Biochemist: The target is an AsnC family transcriptional regulator from Pseudodonghicola.

Its sequence is: MLDNTDRRLLRHLQADPTQSVADLARASGVAASKAYKRLERMEELGVLKGQRAVIDWHALGYAVEVSLRVSLDKTEPQAFDRFIAAAREVPEVTEIQTFLGRVDVRLTVLARDMPHYQHLYRSRILTLPHITEIEALMHVATIKDVEALPL

The starting minibinder is: SKIIYIDADDIDDVDVNLVDFEKDIYIYILDYTASSGTKLHLEATLYMDDDGNRNLDVYWRVKSKGEVSEEALDVIDKMDNLINRMIDLIKQ

Structure prediction before any mutation:
Amino acid sequence: MLDNTDRRLLRHLQADPTQSVADLARASGVAASKAYKRLERMEELGVLKGQRAVIDWHALGYAVEVSLRVSLDKTEPQAFDRFIAAAREVPEVTEIQTFLGRVDVRLTVLARDMPHYQHLYRSRILTLPHITEIEALMHVATIKDVEALPL
Amino acid sequence: SKIIYIDADDIDDVDVNLVDFEKDIYIYILDYTASSGTKLHLEATLYMDDDGNRNLDVYWRVKSKGEVSEEALDVIDKMDNLINRMIDLIKQ
């Protein structure tokens, strides 16, 4: 179902996922309107699943990954909605998951190094509304070279 | 495994160079309750994996009703500095 235009778009998107659609279109040799329509269609078909589709963050200079499990004040009716809205405003929070049971929300946080993470959790995470408990799991890995996916 | 309990007053004096990756898995544990009632828990595990690489896993818990006090933040700073020393150790 993918044609050569779609493959060019995906190749350039993989190389620089943060670029604008206009810049992506220019790099891919297509009009911006065509790029937009093709990307929209790929999302509708499930071919393009968004930004979480396999990025080696170590290659982009993020050495610290933290999984946070956050318990919220269940006596506050708007706690969940207010927490999620605030958490989405934190750029280094790359993933937000909700669970039934005792753990209300799981956040994935990426940081360049330990001082960066320290600043983040003090200024942006601990200040999120309605928290009663945070559990953090940090895994520290060796930085490795990354090969781009061939297209 | 070897479990090492850390008193909050001693965090800055912890000597991570005592870790012998060839002999054991080392687990550093700290529990602290601030005067505000904020509870902190740290569990830092230093180990060598099956491929011979050194790893650090950190489990961290903060339990507080309301804002985390400056007293608790000071202990968190010391815990972070310890973790940084552990990160330096695994890169050797």
């Amino acid at each position: 179902m993918l044609d050569n235009t779609d493959r060019r778009l995906l190749r350039h998107l993989q190389a620089d996922p943060t670029q604008s659609v206009a810049d992506l279109a220019r790099a891919s040799g297509v009009a911006a309107s065509k790029a937009y329509k093709r990307l929209e269609r790929m999302e509708e078909l499930g071919v393009l699943k968004g930004q979480r589709a396999v990025i080696d963050w170590h290659a982009l200079g993020y050495a610290v990954e933290v999984s946070l499990r956050v318990s919220l004040d269940k006596t506050e009716p708007q706690a969940f909605d207010r927490f999620i809205a605030a958490a989405r405003e934190v750029p280094e929070v790359t993933e937000i998951q909700t669970f039934l049971g005792r753990v209300d929300v799981r956040l994935t946080v990426l940081a360049r190094d330990m001082p960066h993470y320290q600043h983040l959790y003090r200024s942006r995470i601990l200040t999120l509304p309605h928290i009663t408990e945070i559990e953090a799991l940090m895994h520290v890995a060796t930085i490795k070279d990354v090969e781009a996916l061939p297209l | 495994s070897k479990i090492i309990y850390i008193d909050a007053d001693d965090i800055d004096d912890v000597d991570v160079n005592l870790v012998d990756f060839e002999k054991d898995i080392y687990i550093y544990i700290l529990d602290y309750t601030a005067s505000s009632g904020t509870k902190l828990h740290l569990e830092a595990t230093l180990y060598m994996d099956d491929d011979g690489n050194r790893n650090l896993d950190v489990y961290w818990r903060v339990k507080s009703k309301g804002e985390v006090s400056e007293e608790a933040l000071d202990v968190i700073d010391k815990m972070d500095n310890l973790i940084n020393r552990m990160i330096d150790l695994i890169k050797q």

Structural biologist: All structures and binding outcomes here are computed predictions, not measurements.

Biochemist: Following K63D in the binder, how does binding compare with the starting design?

Structural biologist: It is predicted to be worse. K63, on the binder's fourth strand, rests against target E133, whereas aspartate only grazes target T132 and E133. Placing a negative charge near a glutamate is probably unfavorable, and new contacts elsewhere don't compensate.

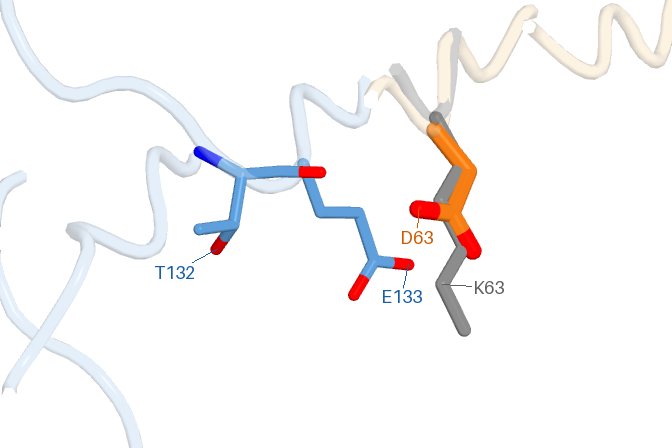
K63D beside target T132 and E133, with the old side chain gray, the new one orange and target residues blue. The close-ups each come from a single predicted structure, whose polar contacts are dashed; the text goes by what most predictions agree on, which may be fewer bonds.

Biochemist: Will L56R let the binder engage the target more strongly?

Structural biologist: No, far less strongly, by prediction. L56, on the same strand, pairs its backbone with target V140 and lies against that valine. With arginine, the binder can't be placed reliably, so I can only infer that this greasy spot rejects a long, charged side chain.

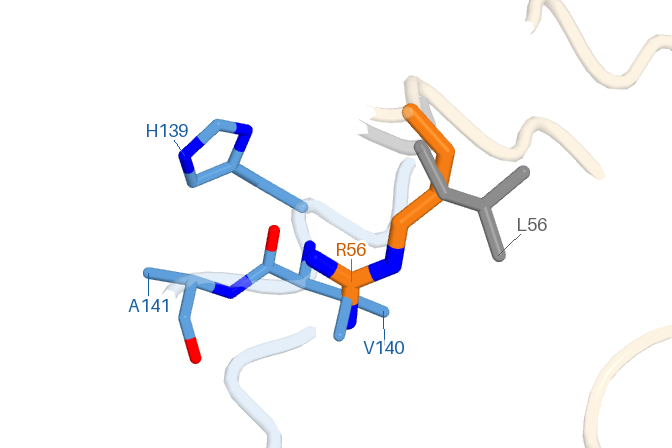
L56R laid onto the earlier design's pose, near target H139, V140 and A141.

Biochemist: Is binding better after L73Y and I76F together, or not?

Structural biologist: It's predicted to be worse. Both sit on the binder's second helix. L73 touches target R122 and makes a backbone hydrogen bond with it; tyrosine keeps the contact and reaches target L126, but loses the bond. Position 76 meets target Y121 either way. The rings may be too bulky, though I can't blame either alone.

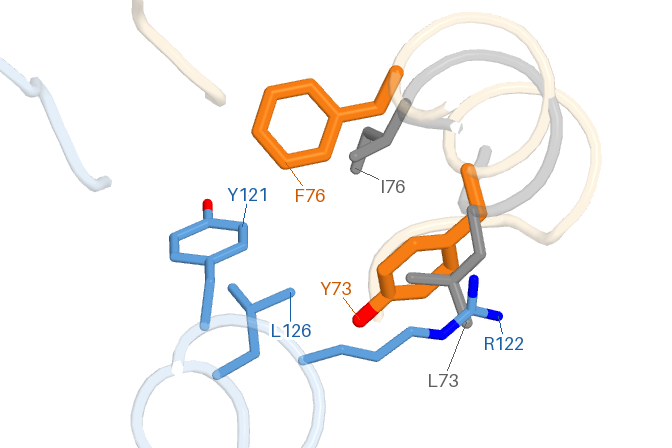
L73Y and I76F with target Y121, R122 and L126.

Biochemist: Assume L56A is introduced. Is binding predicted to drop?

Structural biologist: Yes, it's predicted to drop. Alanine keeps the backbone hydrogen bond to target V140 but gives up leucine's packing against it. That suggests the nonpolar side chain adds something beyond strand pairing.

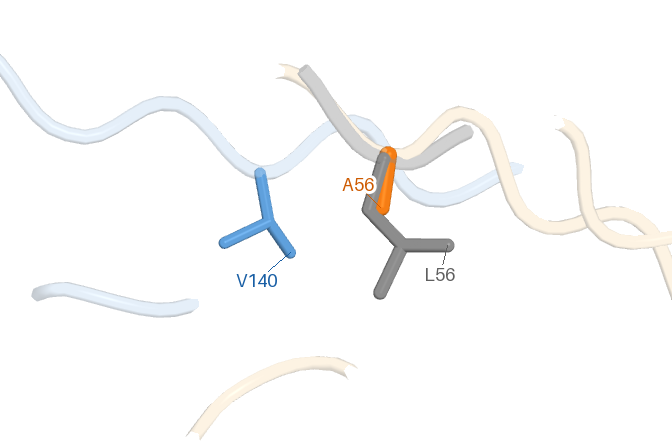
L56A next to target V140.

Biochemist: Is the V62F variant worse at binding than the current lead, still the starting design?

Structural biologist: No, it is modelled as equivalent. This strand position keeps its backbone bond to target I134, and the ring adds packing against target L126 and I134. Meanwhile binder R61 loses its salt bridge to target E133, perhaps cancelling the gain. Valine stays.

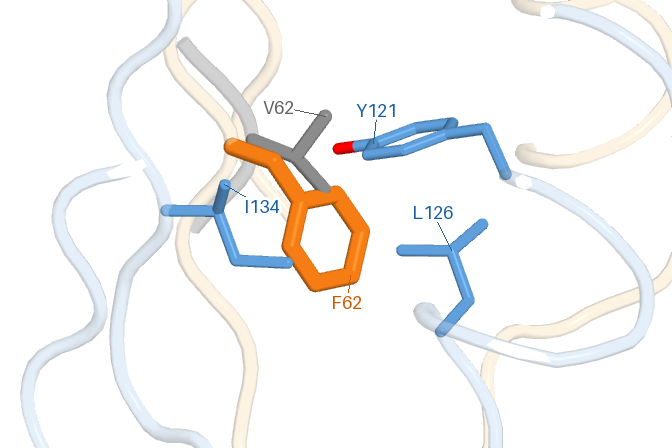
V62F among target Y121, L126 and I134.

Biochemist: How does the binder compare with the current lead following R61Q?

Structural biologist: It is expected to bind worse. Both side chains reach from the strand to lie across target E133 and E135, but the salt bridge with E133 becomes a hydrogen bond. A positive charge seems to suit this acidic pair better than a neutral amide.

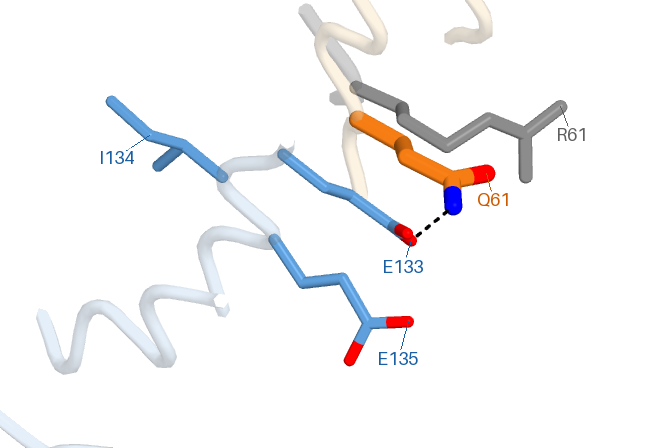
R61Q opposite target E133, I134 and E135.

Biochemist: Will N84Q make the binder hold the target more strongly?

Structural biologist: Yes, more strongly in the prediction, and it becomes the current lead. On the helix, N84 touches target M114. Glutamine, one carbon longer, also hydrogen bonds to that residue's backbone. The benefit may be partly indirect, since binder N53, Y59 and E70 gain contacts with target T142, L137 and R122, respectively.

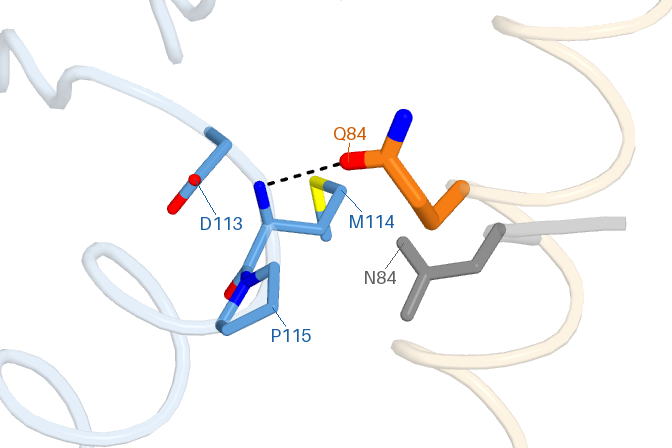
N84Q near target D113, M114 and P115.

Biochemist: With Q84 in place, is binding better after R54K and W60Q, or not?

Structural biologist: Predicted to be better, yes, and both are carried forward. These strand positions keep their backbone bonds, 54 with target T142 and 60 with target A136. Tryptophan's packing against target V66, Y117 and A136 disappears, so the contacts don't explain the gain, and this round can't separate the two replacements.

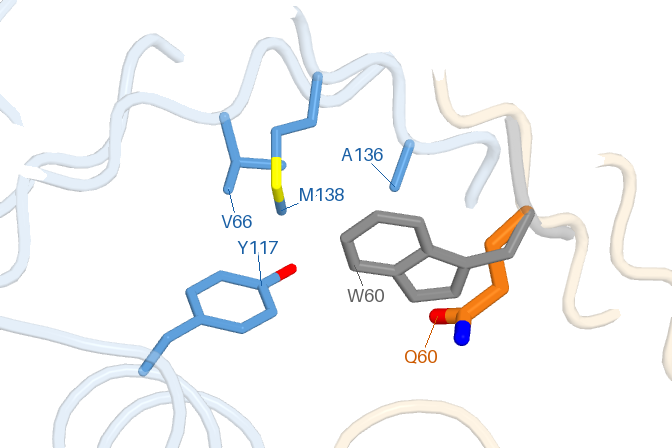
W60Q with target V66, Y117, A136 and M138.

Biochemist: Suppose Q60L follows. Is binding predicted to fall?

Structural biologist: Yes, predicted to fall. The backbone bond to target A136 remains, and binder R61 even gains a salt bridge to target E133, so the contacts offer no clear cause. Position 60 may prefer a polar side chain, but that is an inference.

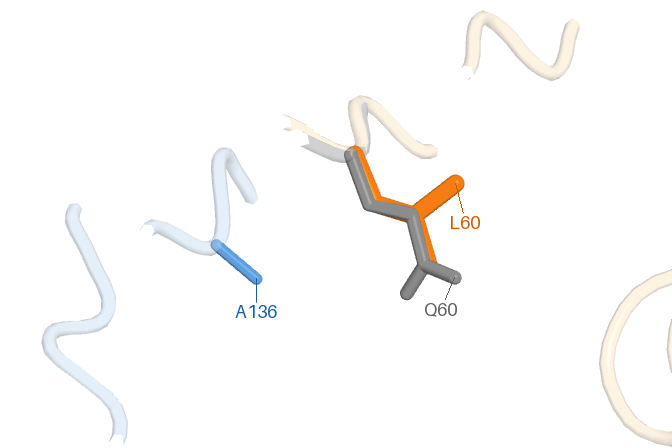
Q60L beside target A136.

Biochemist: Does the D74Y variant bind worse than the current lead?

Structural biologist: No, it is computed to be about equal, and isn't kept. In the current lead, D74 on the helix forms a salt bridge with target R122, while tyrosine finds no lasting partner. That bridge looks dispensable, perhaps because other acidic binder residues lie nearby.

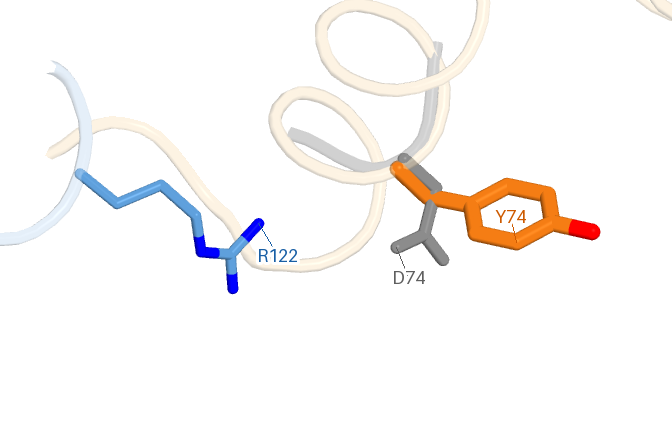
D74Y and target R122.

Biochemist: Following D80F, how does binding compare?

Structural biologist: It is predicted to be better, making this the current lead. D80, on the helix, was touching only target M114, while phenylalanine nestles against target M114, Y117, Q118 and Y121. A ring plausibly suits that methionine and those tyrosines better than a carboxylate, which is costly to bury. Binder R61 also recovers its salt bridge to target E133, and binder D77 takes over from binder N81 in hydrogen bonding to target Q118.

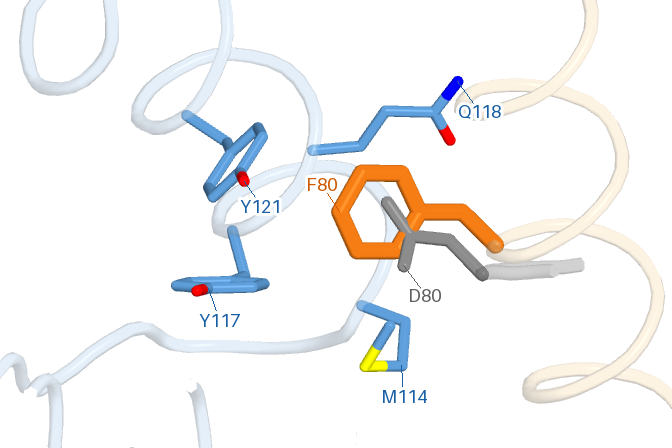
D80F with target M114, Y117, Q118 and Y121.

Biochemist: Will D51E let the binder engage more strongly?

Structural biologist: No, about as strongly, by prediction. This loop position makes no consistent target contact with either acid, so a little extra length has no obvious use. D51 stays.

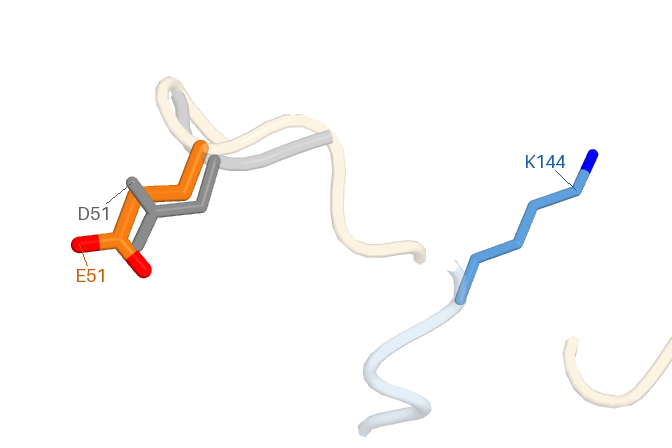
D51E shown with target K144.

Biochemist: Is binding better after K54L and K63R, or not?

Structural biologist: Not better; it's modelled as essentially unchanged, and neither is kept. Leucine preserves the strand pairing with target T142 but loses an additional hydrogen bond to it. Arginine adds a salt bridge to target E133, which lysine merely touched. These effects might offset each other, or both might be small.

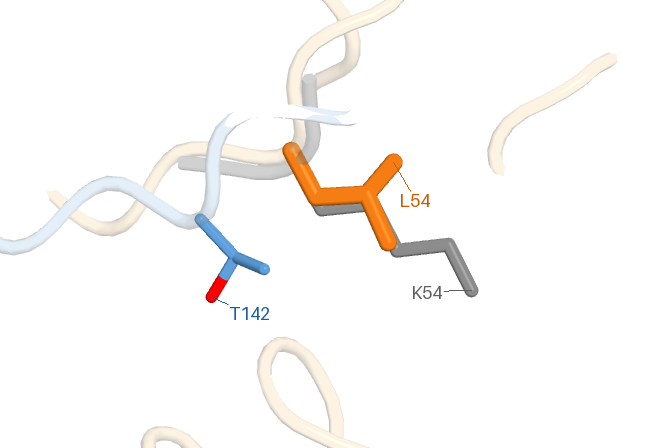
K54L beside target T142.

Biochemist: Assume D77N is introduced. Is binding expected to drop?

Structural biologist: No, it's expected to stay level, so the current lead stands. Asparagine retains this helix position's hydrogen bond to target Q118 but loses the salt bridge to target R122, and binder L73 also loses touch with that arginine. Again, an individual bridge there seems to matter little.

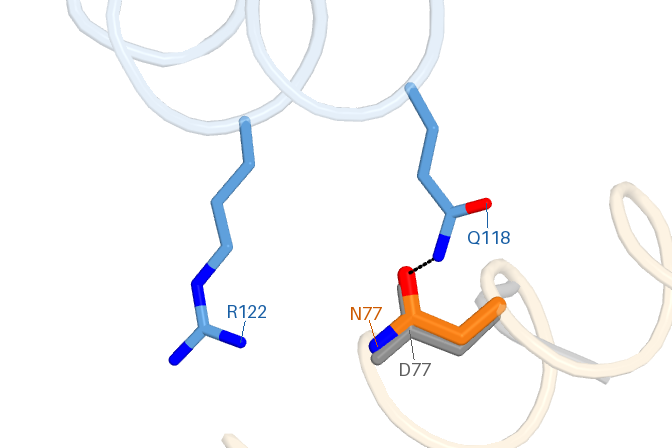
D77N with target Q118 and R122.

Biochemist: Is the L56E variant worse at binding than the current lead?

Structural biologist: Yes, far worse in the prediction. Leucine's backbone pairs with target V140, but glutamate leaves no dependable binding arrangement. Since arginine does the same, the likely problem is burying a charge of either sign.

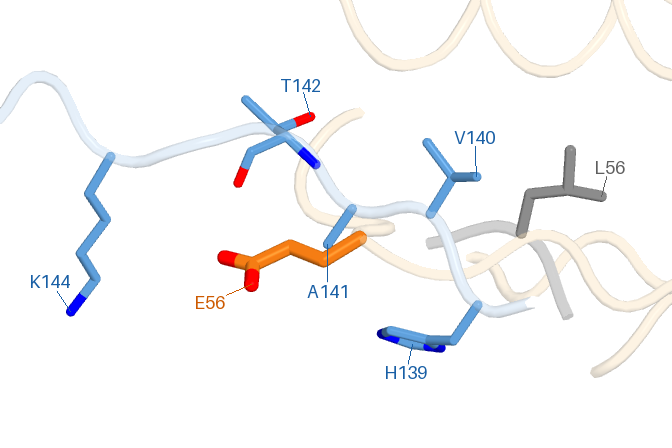
L56E laid onto the earlier design's pose, near target H139, V140, A141, T142 and K144.

Biochemist: And following L56Y, how does the binder compare?

Structural biologist: It is predicted to bind worse than the current lead. Tyrosine loses the backbone bond to target V140 and only brushes target M114 and H139. Binder K54 loses its pairing with target T142, and binder N55 and D57 lose contacts with target H139. Despite new packing around target M138, the large ring seems to pry this end of the strand loose.

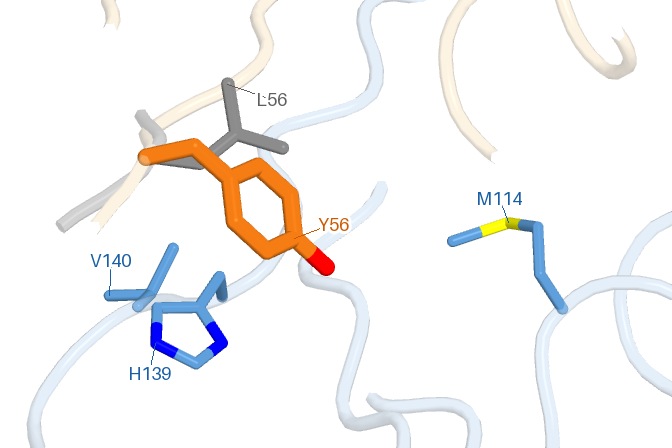
L56Y among target M114, H139 and V140.

Biochemist: Will R61Y with V62I give stronger engagement?

Structural biologist: No, weaker, as modelled. Tyrosine still lies against target E135 but loses arginine's packing and salt bridge with target E133. Isoleucine keeps the backbone bond to target I134 and adds packing there. Losing arginine is the likelier cause, given R61Q, though this round doesn't isolate it.

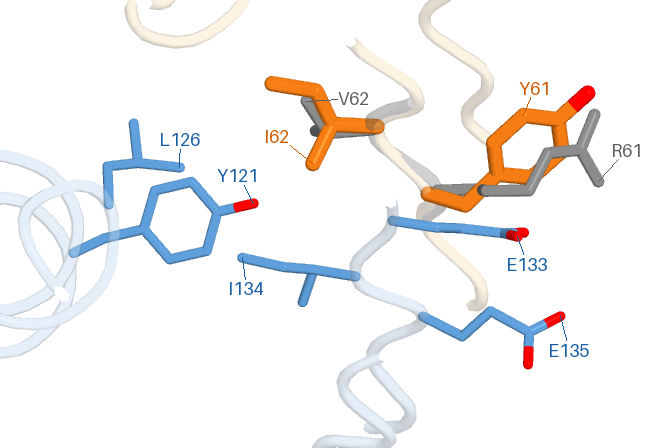
R61Y and V62I with target Y121, L126, E133, I134 and E135.

Biochemist: Which design comes out best overall?

Structural biologist: The one carrying R54K, W60Q, D80F and N84Q. It is predicted to bind far better than the start, with a confidently modelled interface.

Its sequence is: SKIIYIDADDIDDVDVNLVDFEKDIYIYILDYTASSGTKLHLEATLYMDDDGNKNLDVYQRVKSKGEVSEEALDVIDKMFNLIQRMIDLIKQ

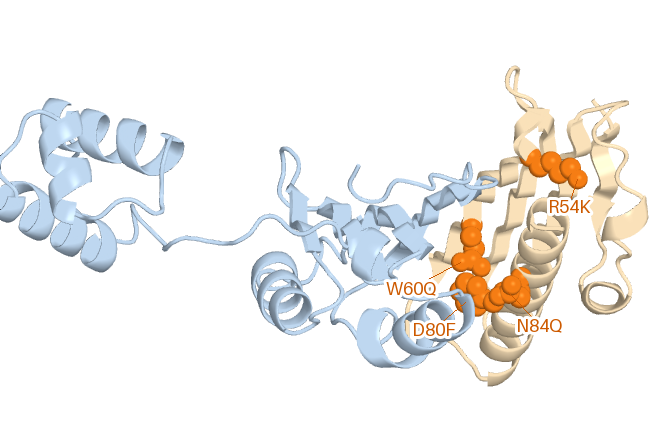
The whole final complex, with the target pale blue, the binder pale orange and side chains that differ from the start as orange spheres.

Biochemist: So what does this target want from a binder?

Structural biologist: The predictions favor a strand and a helix working together. Binder positions 54, 56, 58, 60, 62 and 64 pair their backbones with the target stretch from T142 back to T132. Along that strand, they favor a medium-sized nonpolar side chain at 56, where leucine beats every alternative tried, and glutamine over leucine at 60. Facing target E133 and E135, they favor positive charge: arginine at binder 61, and lysine or perhaps arginine at 63.

On the helix, they favor phenylalanine at 80 against target M114, Y117, Q118 and Y121, flanked by the binder's aliphatic L73, I76, I83, I87 and I90. Glutamine is preferred to asparagine at 84, although its contact with target M114 doesn't persist in the final model. Binder E70 and D77 form salt bridges to target R122, but removing the charge at 74 or 77 alone makes little predicted difference.

Biochemist: And what should a designer avoid?

Structural biologist: Above all, the predictions disfavor a charge at binder 56, and less severely alanine or tyrosine there. They also disfavor aspartate at 63, giving up arginine at 61, and putting aromatic rings at 73 and 76 together. Extra bulk is no general remedy: phenylalanine adds contacts at both 62 and 80, yet improves predicted binding only at 80.